Side-chain swaps in a nanobody against tRNA pseudouridine synthase B

The target was tRNA pseudouridine synthase B from Betaproteobacteria.

Target sequence: MAKRRGQVLDGVVLLDKPEGLSSNHALQRARRTLDAAKAGHTGTLDPFATGLLVCCMGKATKIAGAMLNADKSYVATVRFGEETDSGDLTGHVVAKAPAEFAGVDEAALREVLSRFIGTIEQIPPMYSALKRDGKPLYEYARAGIELEREPRQVTIHGIELLACDGMTAQIDVACSKGTYIRTLAQDIGRALGCYGHLSALRRTQVGPFSLSHAVALDVLQAMPDPKQVLLPMNELPAGLVPVKH

Starting nanobody, numbered sequentially rather than by an antibody scheme: QVQLVESGGGSVQAGGSLRLSCAASGRTSGLKAMAWFRQAPGKERENVAVILINNGRPYYAESVKGRFTISRDNAKNTVYLQMNSLKPEDTAVYYCAALVSERYGGGPPRIYRYWGQGTQVTVSS

Folding the sequences together gives this model.
């Protein structure tokens, strides 16, 4: 039997992913910090995004299906005036507001936001991990290929406007699996007639797990005995591990 | 831009207790964690306890679990270390430290940016 590197650790780390790291890089840094032999995450955050990454060690990887299907919540910042091809600040500008655009009225914004609450359709973005022919869409997008994508139903359970200064808005969005907040930002901007894209995205909830219980990666790397952050299998919310029949 | 002021050190017999305090002032909005470190003569500095600012959860080195308790008074920006069942090997200079947000973990892995002056704890057998 080949010797496994690291310790057999079973459980979940609720990680607050920093800006600039891929989900896998953040996961691997957490795994190494705990000296864990096996780890996986349960839902990708883009490198520009921050917030809750549910990191599964060992046997906890069995909750992946439940986490992928879970509702999520985000705090997002929409910047008005420009739309990018990716829907966020990392993309190329593809549309601009008229030269006279001077900011978004808050009452108009609240009215537009209300239109998105409930079951809506989204066309998945080309810059996404959704697969076509075994390949993520973002690989096609990077190659300059745009594919026809069928609309998908998602549910926006609620949108709360947290702040608005006319050029940006911060919103708290609770939504179903497969919701693209980047697409929502584009759609909000188009409905307002001024265009928009995400300038910040922070995941605050994945199913039963909350960012309020998470540990930042740099804190994890600087603490004594970091295995203490591990939620053991018997402390996970009931029903996340599939029952074997 | 964060100042840390420690107090509460002193001498005590083995089995005794002490309580250390660390008051944080200045620009505290970026704090992620506060911690206690100790350094015994001839030994490397060690992190003995950490408390997270966002949720108040404490974490301990194995050598002090069950004997030491780190806590925080959010209203006063003060962190405490209650040290019970003290042993001669707990003799050290104890330092309060604060970890602030960085864009990424770009410094050394132990990136507590702000430190107190240290306070001596002496445990007699």

All structures and binding changes here were computed, and none was measured in the lab.

Carrying Ser101→Val in CDR3, the nanobody was predicted to form a far less stable complex than the starting design. Ser101 had made no lasting contact with the target, and the valine variant could not be placed with confidence, so the contacts did not explain the drop. Replacing a small polar residue with a branched, nonpolar one may have changed the shape of the loop. Serine stayed.

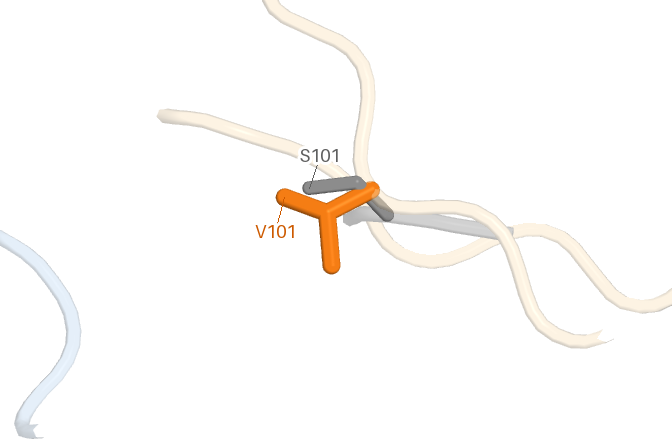
Ser101→Val, with no target residue near enough to draw; close-ups show the old side chain in gray, the new one in orange and target residues in blue. Each close-up shows one of several predicted models, with close polar atoms joined by dashes; the discussion ignores those that don't recur across predictions.

The next swap, Lys32→Arg in CDR1, was predicted to reduce affinity sharply. Lys32 had formed a salt bridge with the target's Asp218 and rested against both that residue and Val219, in a target helix. Arginine keeps the positive charge but ends in a broader, flatter group, which may have fitted poorly among the neighboring side chains of this particular design. With no reliable pose for the variant, that remained a guess. The starting design was kept.

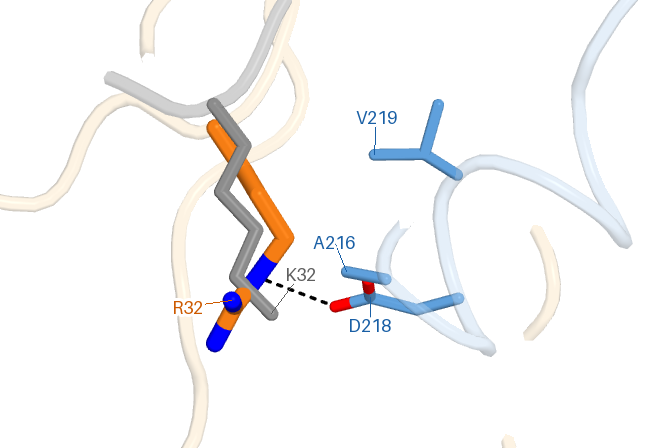
Lys32→Arg beside the target's Ala216, Asp218 and Val219.

Under Leu52→Tyr in CDR2, the computed affinity fell a long way. Leu52 had only grazed the target's Val215 and Val219, and the larger ring yielded no trustworthy pose. The two valines offer a nonpolar surface, which may suit a compact aliphatic side chain better than a long one with a polar tip. The swap was dropped.

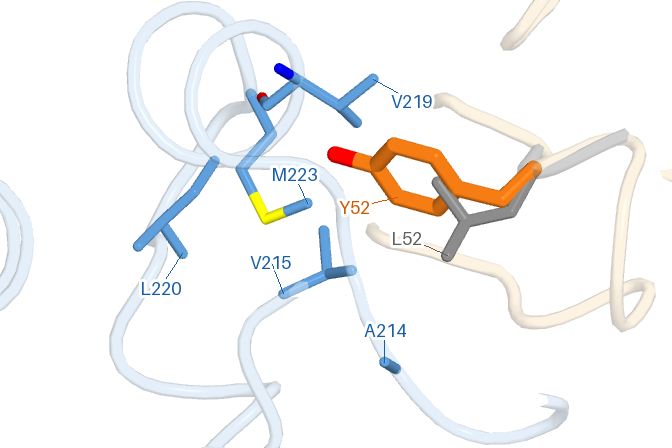
Leu52→Tyr, laid onto the earlier design's pose, with the target's Ala214, Val215, Val219, Leu220 and Met223.

After Asn54→Asp, also in CDR2, the nanobody was predicted to hold the target more tightly than the starting design did. Asn54 had brushed the target's Ser212 and Ala214, whereas the aspartate, similar in shape but negatively charged, had no consistent partner. Three other interactions disappeared: the binder's Val50 left the target's Met223, Asn55 lost its hydrogen bond to the backbone of the target's Ser212, and Lys65 lost its salt bridge to the target's Asp225. These contact changes did not account for the gain. The design with Asp54 became the best design so far.

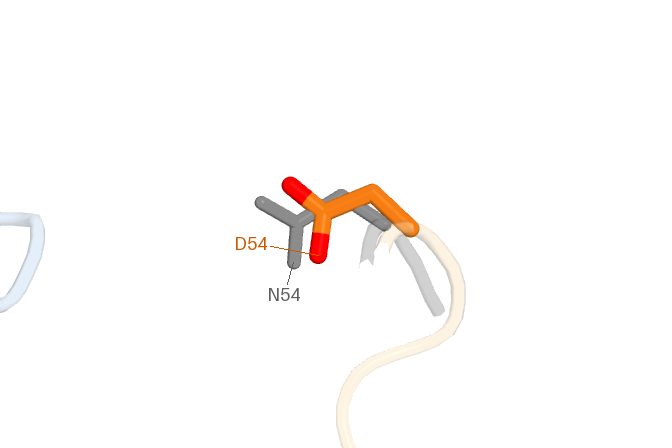
Asn54→Asp, with the old binder laid onto the new pose and no target residue close enough to draw.

Following Leu52→Arg, the nanobody was expected to bind much more weakly than the best design so far. In that design Leu52 lay against the target's Val219; with arginine, no dependable arrangement of the complex emerged. A charged group is costly to bury against valine. Together with the tyrosine result, this suggested that the position disfavored larger side chains with polar ends. Leucine was retained.

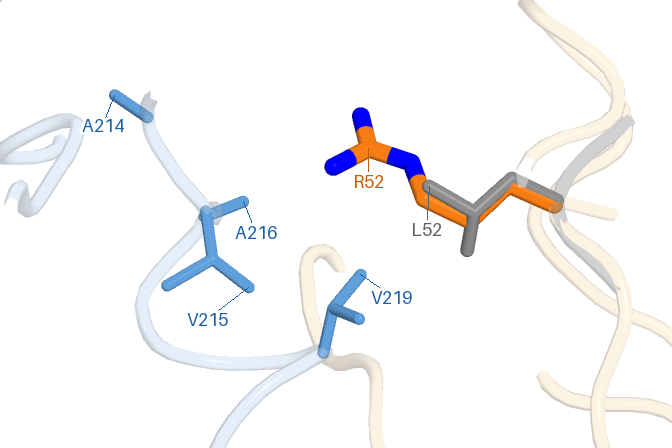
Leu52→Arg, laid onto the earlier design's pose, near the target's Ala214, Val215, Ala216 and Val219.

With Lys32→Arg + Ala33→Met + Arg110→Glu, the modelled complex appeared more stable than that of the best design so far. In CDR1, Arg32 preserved lysine's salt bridge to the target's Asp218 and its contact with Val219. Met33 reached the target's Pro224, where the short alanine had made no regular contact. In CDR3, Arg110 had only skimmed the target's Asp218 and Gln221, and Glu110 had no steady partner.

The pose also shifted. The binder's framework residue Phe37 met the target's Pro224, Leu52 moved from the target's Val219 to Val215, and Asn55 gained a hydrogen bond to the backbone of the target's Ala214. The binder's Asn47 and Tyr112 both lost hydrogen bonds to the backbone of the target's Ala222. Added nonpolar contact around the proline may have helped, but no single swap could be credited. Arg32 had fared badly alone in the starting design, so its effect seemed to depend on the surrounding sequence. All three swaps were carried forward.

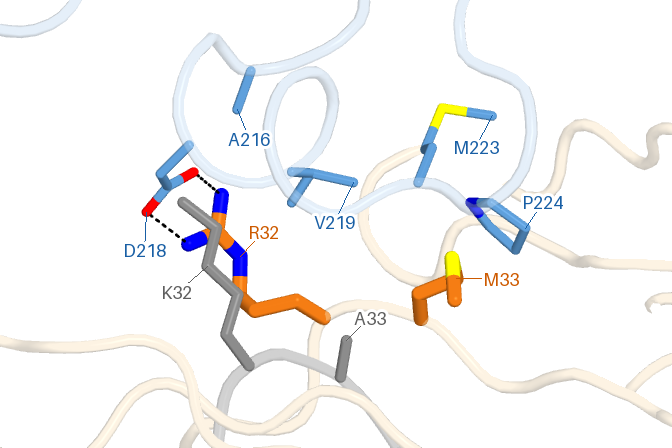
Lys32→Arg and Ala33→Met with the target's Ala216, Asp218, Val219, Met223 and Pro224.

Val50→Ile, in CDR2, came out as affinity-reducing in the prediction. Both valine and isoleucine touched the target's Pro224. Elsewhere, the binder's Ile111 picked up the target's Ala222, while its Asn47 lost contact with Pro224. Several binder side chains already clustered around that proline, and one more carbon may have crowded them without reaching a new partner. Valine stayed.

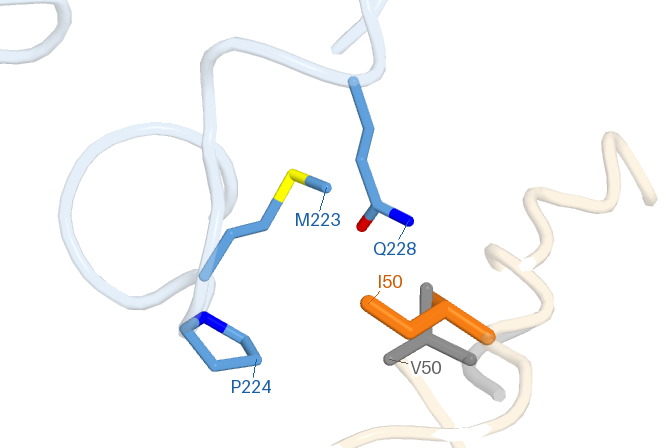
Val50→Ile next to the target's Met223, Pro224 and Gln228.

Under Arg113→Val in CDR3, the predicted affinity hardly moved. Arg113 had donated a hydrogen bond to the backbone of the target's Ala222, which a valine side chain cannot do, and Val113 had no persistent contact. Meanwhile, the binder's Met33 switched from the target's Pro224 to Met223, and its Leu99 gained the target's Val219. Either the hydrogen bond contributed little or the rearranged nonpolar contacts made up for it. The swap was not adopted.

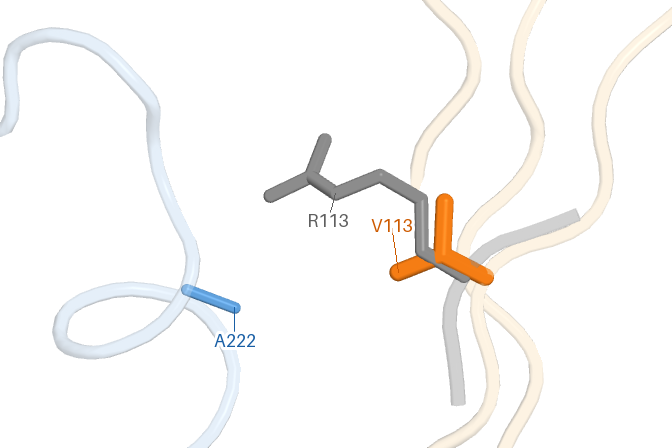
Arg113→Val beside the target's Ala222.

After Arg32→Tyr + Met33→Asn + Tyr59→Phe, the modelled hold on the target was far looser than in the best design so far, and the binder's position became uncertain. Tyrosine removed the charge that had paired with the target's Asp218. Asparagine put a short polar group where methionine had touched the target's Pro224. In CDR2, phenylalanine kept the ring but lacked the hydroxyl of Tyr59, which had lain against the target's Gln228 and Val229. Any of these could have mattered, and their effects could not be separated. None was kept.

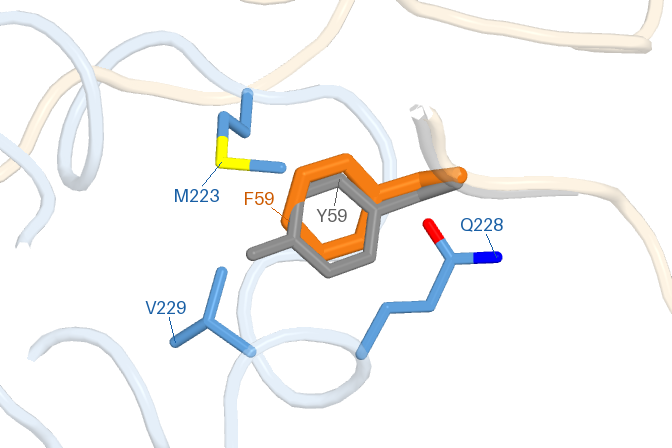
Tyr59→Phe, laid onto the earlier design's pose, with the target's Met223, Gln228 and Val229.

Following Leu99→Tyr in CDR3, the nanobody was predicted to bind more strongly than the best design so far. Leu99 had touched the target's Ala222, and the tyrosine settled against Pro224 instead. Aromatic rings often stack well on proline, which may explain the benefit. The binder's Met33 moved off that proline onto the target's Val219 and Met223, and its Ile111 also gained Val219, so the nonpolar patch seemed better covered. Arg113 lost its hydrogen bond to the backbone of the target's Ala222, another hint that this bond was dispensable. Tyr99 was carried forward.

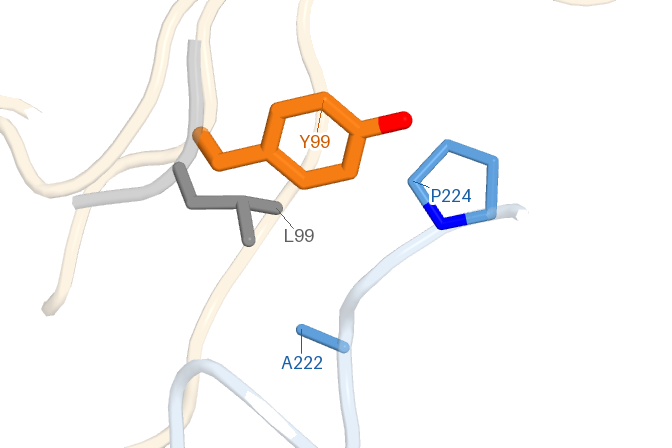
Leu99→Tyr with the target's Ala222 and Pro224.

Carrying Asp54→Gly + Tyr59→Pro + Ile111→Ser, the complex appeared much less stable in the prediction, with no credible pose. Asp54 had been only marginally in touch with the target's Ala216 and Val219. Tyr59, however, had covered the target's Met223, Gln228 and Val229, and Ile111 had covered its Asp218, Val219 and Ala222. Proline and serine offer much less nonpolar surface, and glycine and proline could also have altered the CDR2 backbone. The loss could not be assigned to one swap, and all three were discarded.

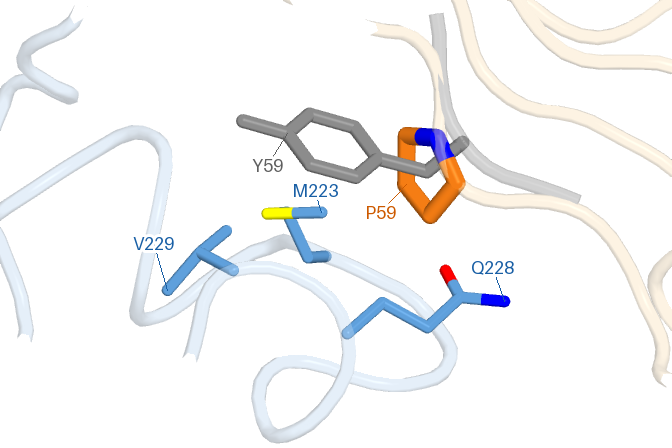
Tyr59→Pro, laid onto the earlier design's pose, against the target's Met223, Gln228 and Val229.

Ser29→Phe, in CDR1, was computed to be roughly affinity-neutral. Neither serine nor phenylalanine made sustained contact with the target, so the added ring apparently had nothing to rest on. The best design so far kept its serine.

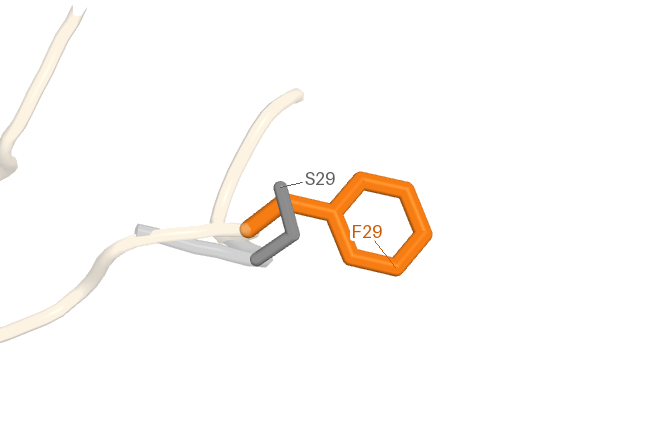
Ser29→Phe, with no target residue within drawing distance.

Under Asn55→Leu in CDR2, the expected affinity stayed about level. Asn55 had hydrogen-bonded to the backbone of Ser212 and Ala214 in a target loop, and leucine instead nestled against His213, Ala214 and Val215 of the same loop. The binder's Leu52 gained the target's Met223, while Val50 lost the target's Pro224 and Arg57 lost its His213. Polar bonds seemed to have been traded for nonpolar contact of similar worth. Asparagine was retained.

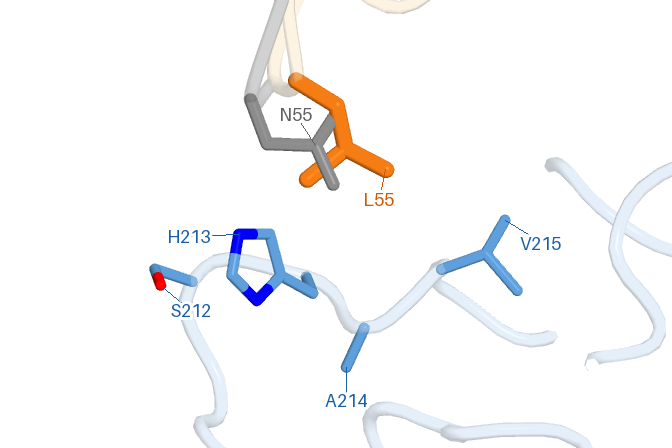
Asn55→Leu along the target's Ser212, His213, Ala214 and Val215.

After Tyr59→Arg, the nanobody was predicted to hold on far more loosely than the best design so far. The tyrosine had spanned the target's Met223, Gln228 and Val229, and the arginine variant could not be positioned reliably. A flexible, charged chain was probably a poor substitute for a ring on this largely nonpolar surface. Every design that replaced Tyr59 had fared badly, though only this one changed it alone. Tyrosine stayed.

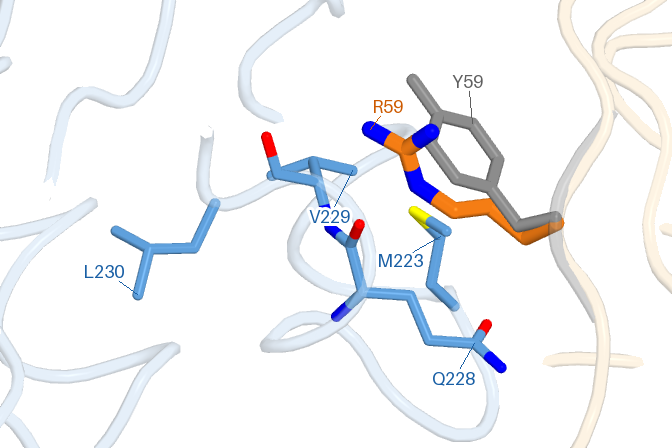
Tyr59→Arg, laid onto the earlier design's pose, with the target's Met223, Gln228, Val229 and Leu230.

The best design overall carried Lys32→Arg + Ala33→Met + Asn54→Asp + Leu99→Tyr + Arg110→Glu. It was predicted to bind far better than the starting nanobody, and its interface was modelled with confidence.

Final sequence: QVQLVESGGGSVQAGGSLRLSCAASGRTSGLRMMAWFRQAPGKERENVAVILIDNGRPYYAESVKGRFTISRDNAKNTVYLQMNSLKPEDTAVYYCAAYVSERYGGGPPEIYRYWGQGTQVTVSS

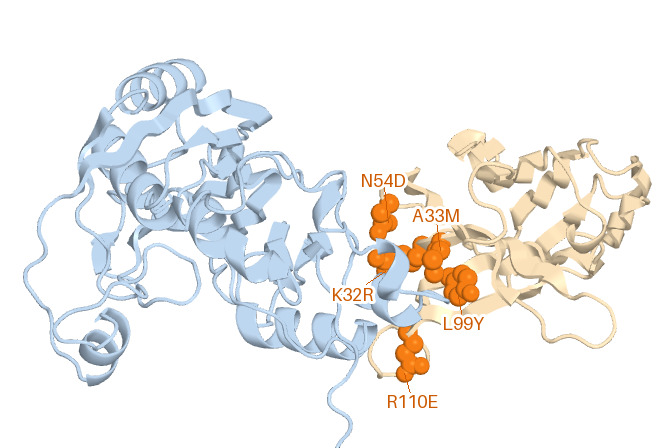
The final complex, with the target in pale blue, the binder in pale orange and side chains that differ from the start as orange spheres.

The predictions favored a binder that covered the target's nonpolar patch of Val215, Val219, Ala222, Met223, Pro224 and Val229. On the binder, that meant an aromatic ring at position 99 joining Phe37, Asn47 and a small Val50 around the proline, tyrosine at 59, and aliphatic side chains such as Met33, Leu52 and Ile111. Polar contacts completed the site: a positive residue at 32 paired with the target's Asp218, as arginine only in the company of other swaps, and the backbone of the binder's Tyr60 bonded to the target's Gln228. Binder position 55 accepted either hydrogen bonding or nonpolar contact, and aspartate was preferred to asparagine at 54 for reasons the contacts did not reveal.

The predictions argued against larger, polar-tipped side chains at binder position 52, extra bulk at 50, a positive charge in place of Tyr59, and valine at 101, even though the serine there had no steady contact. Phenylalanine at 29 and valine at 113 brought no predicted benefit.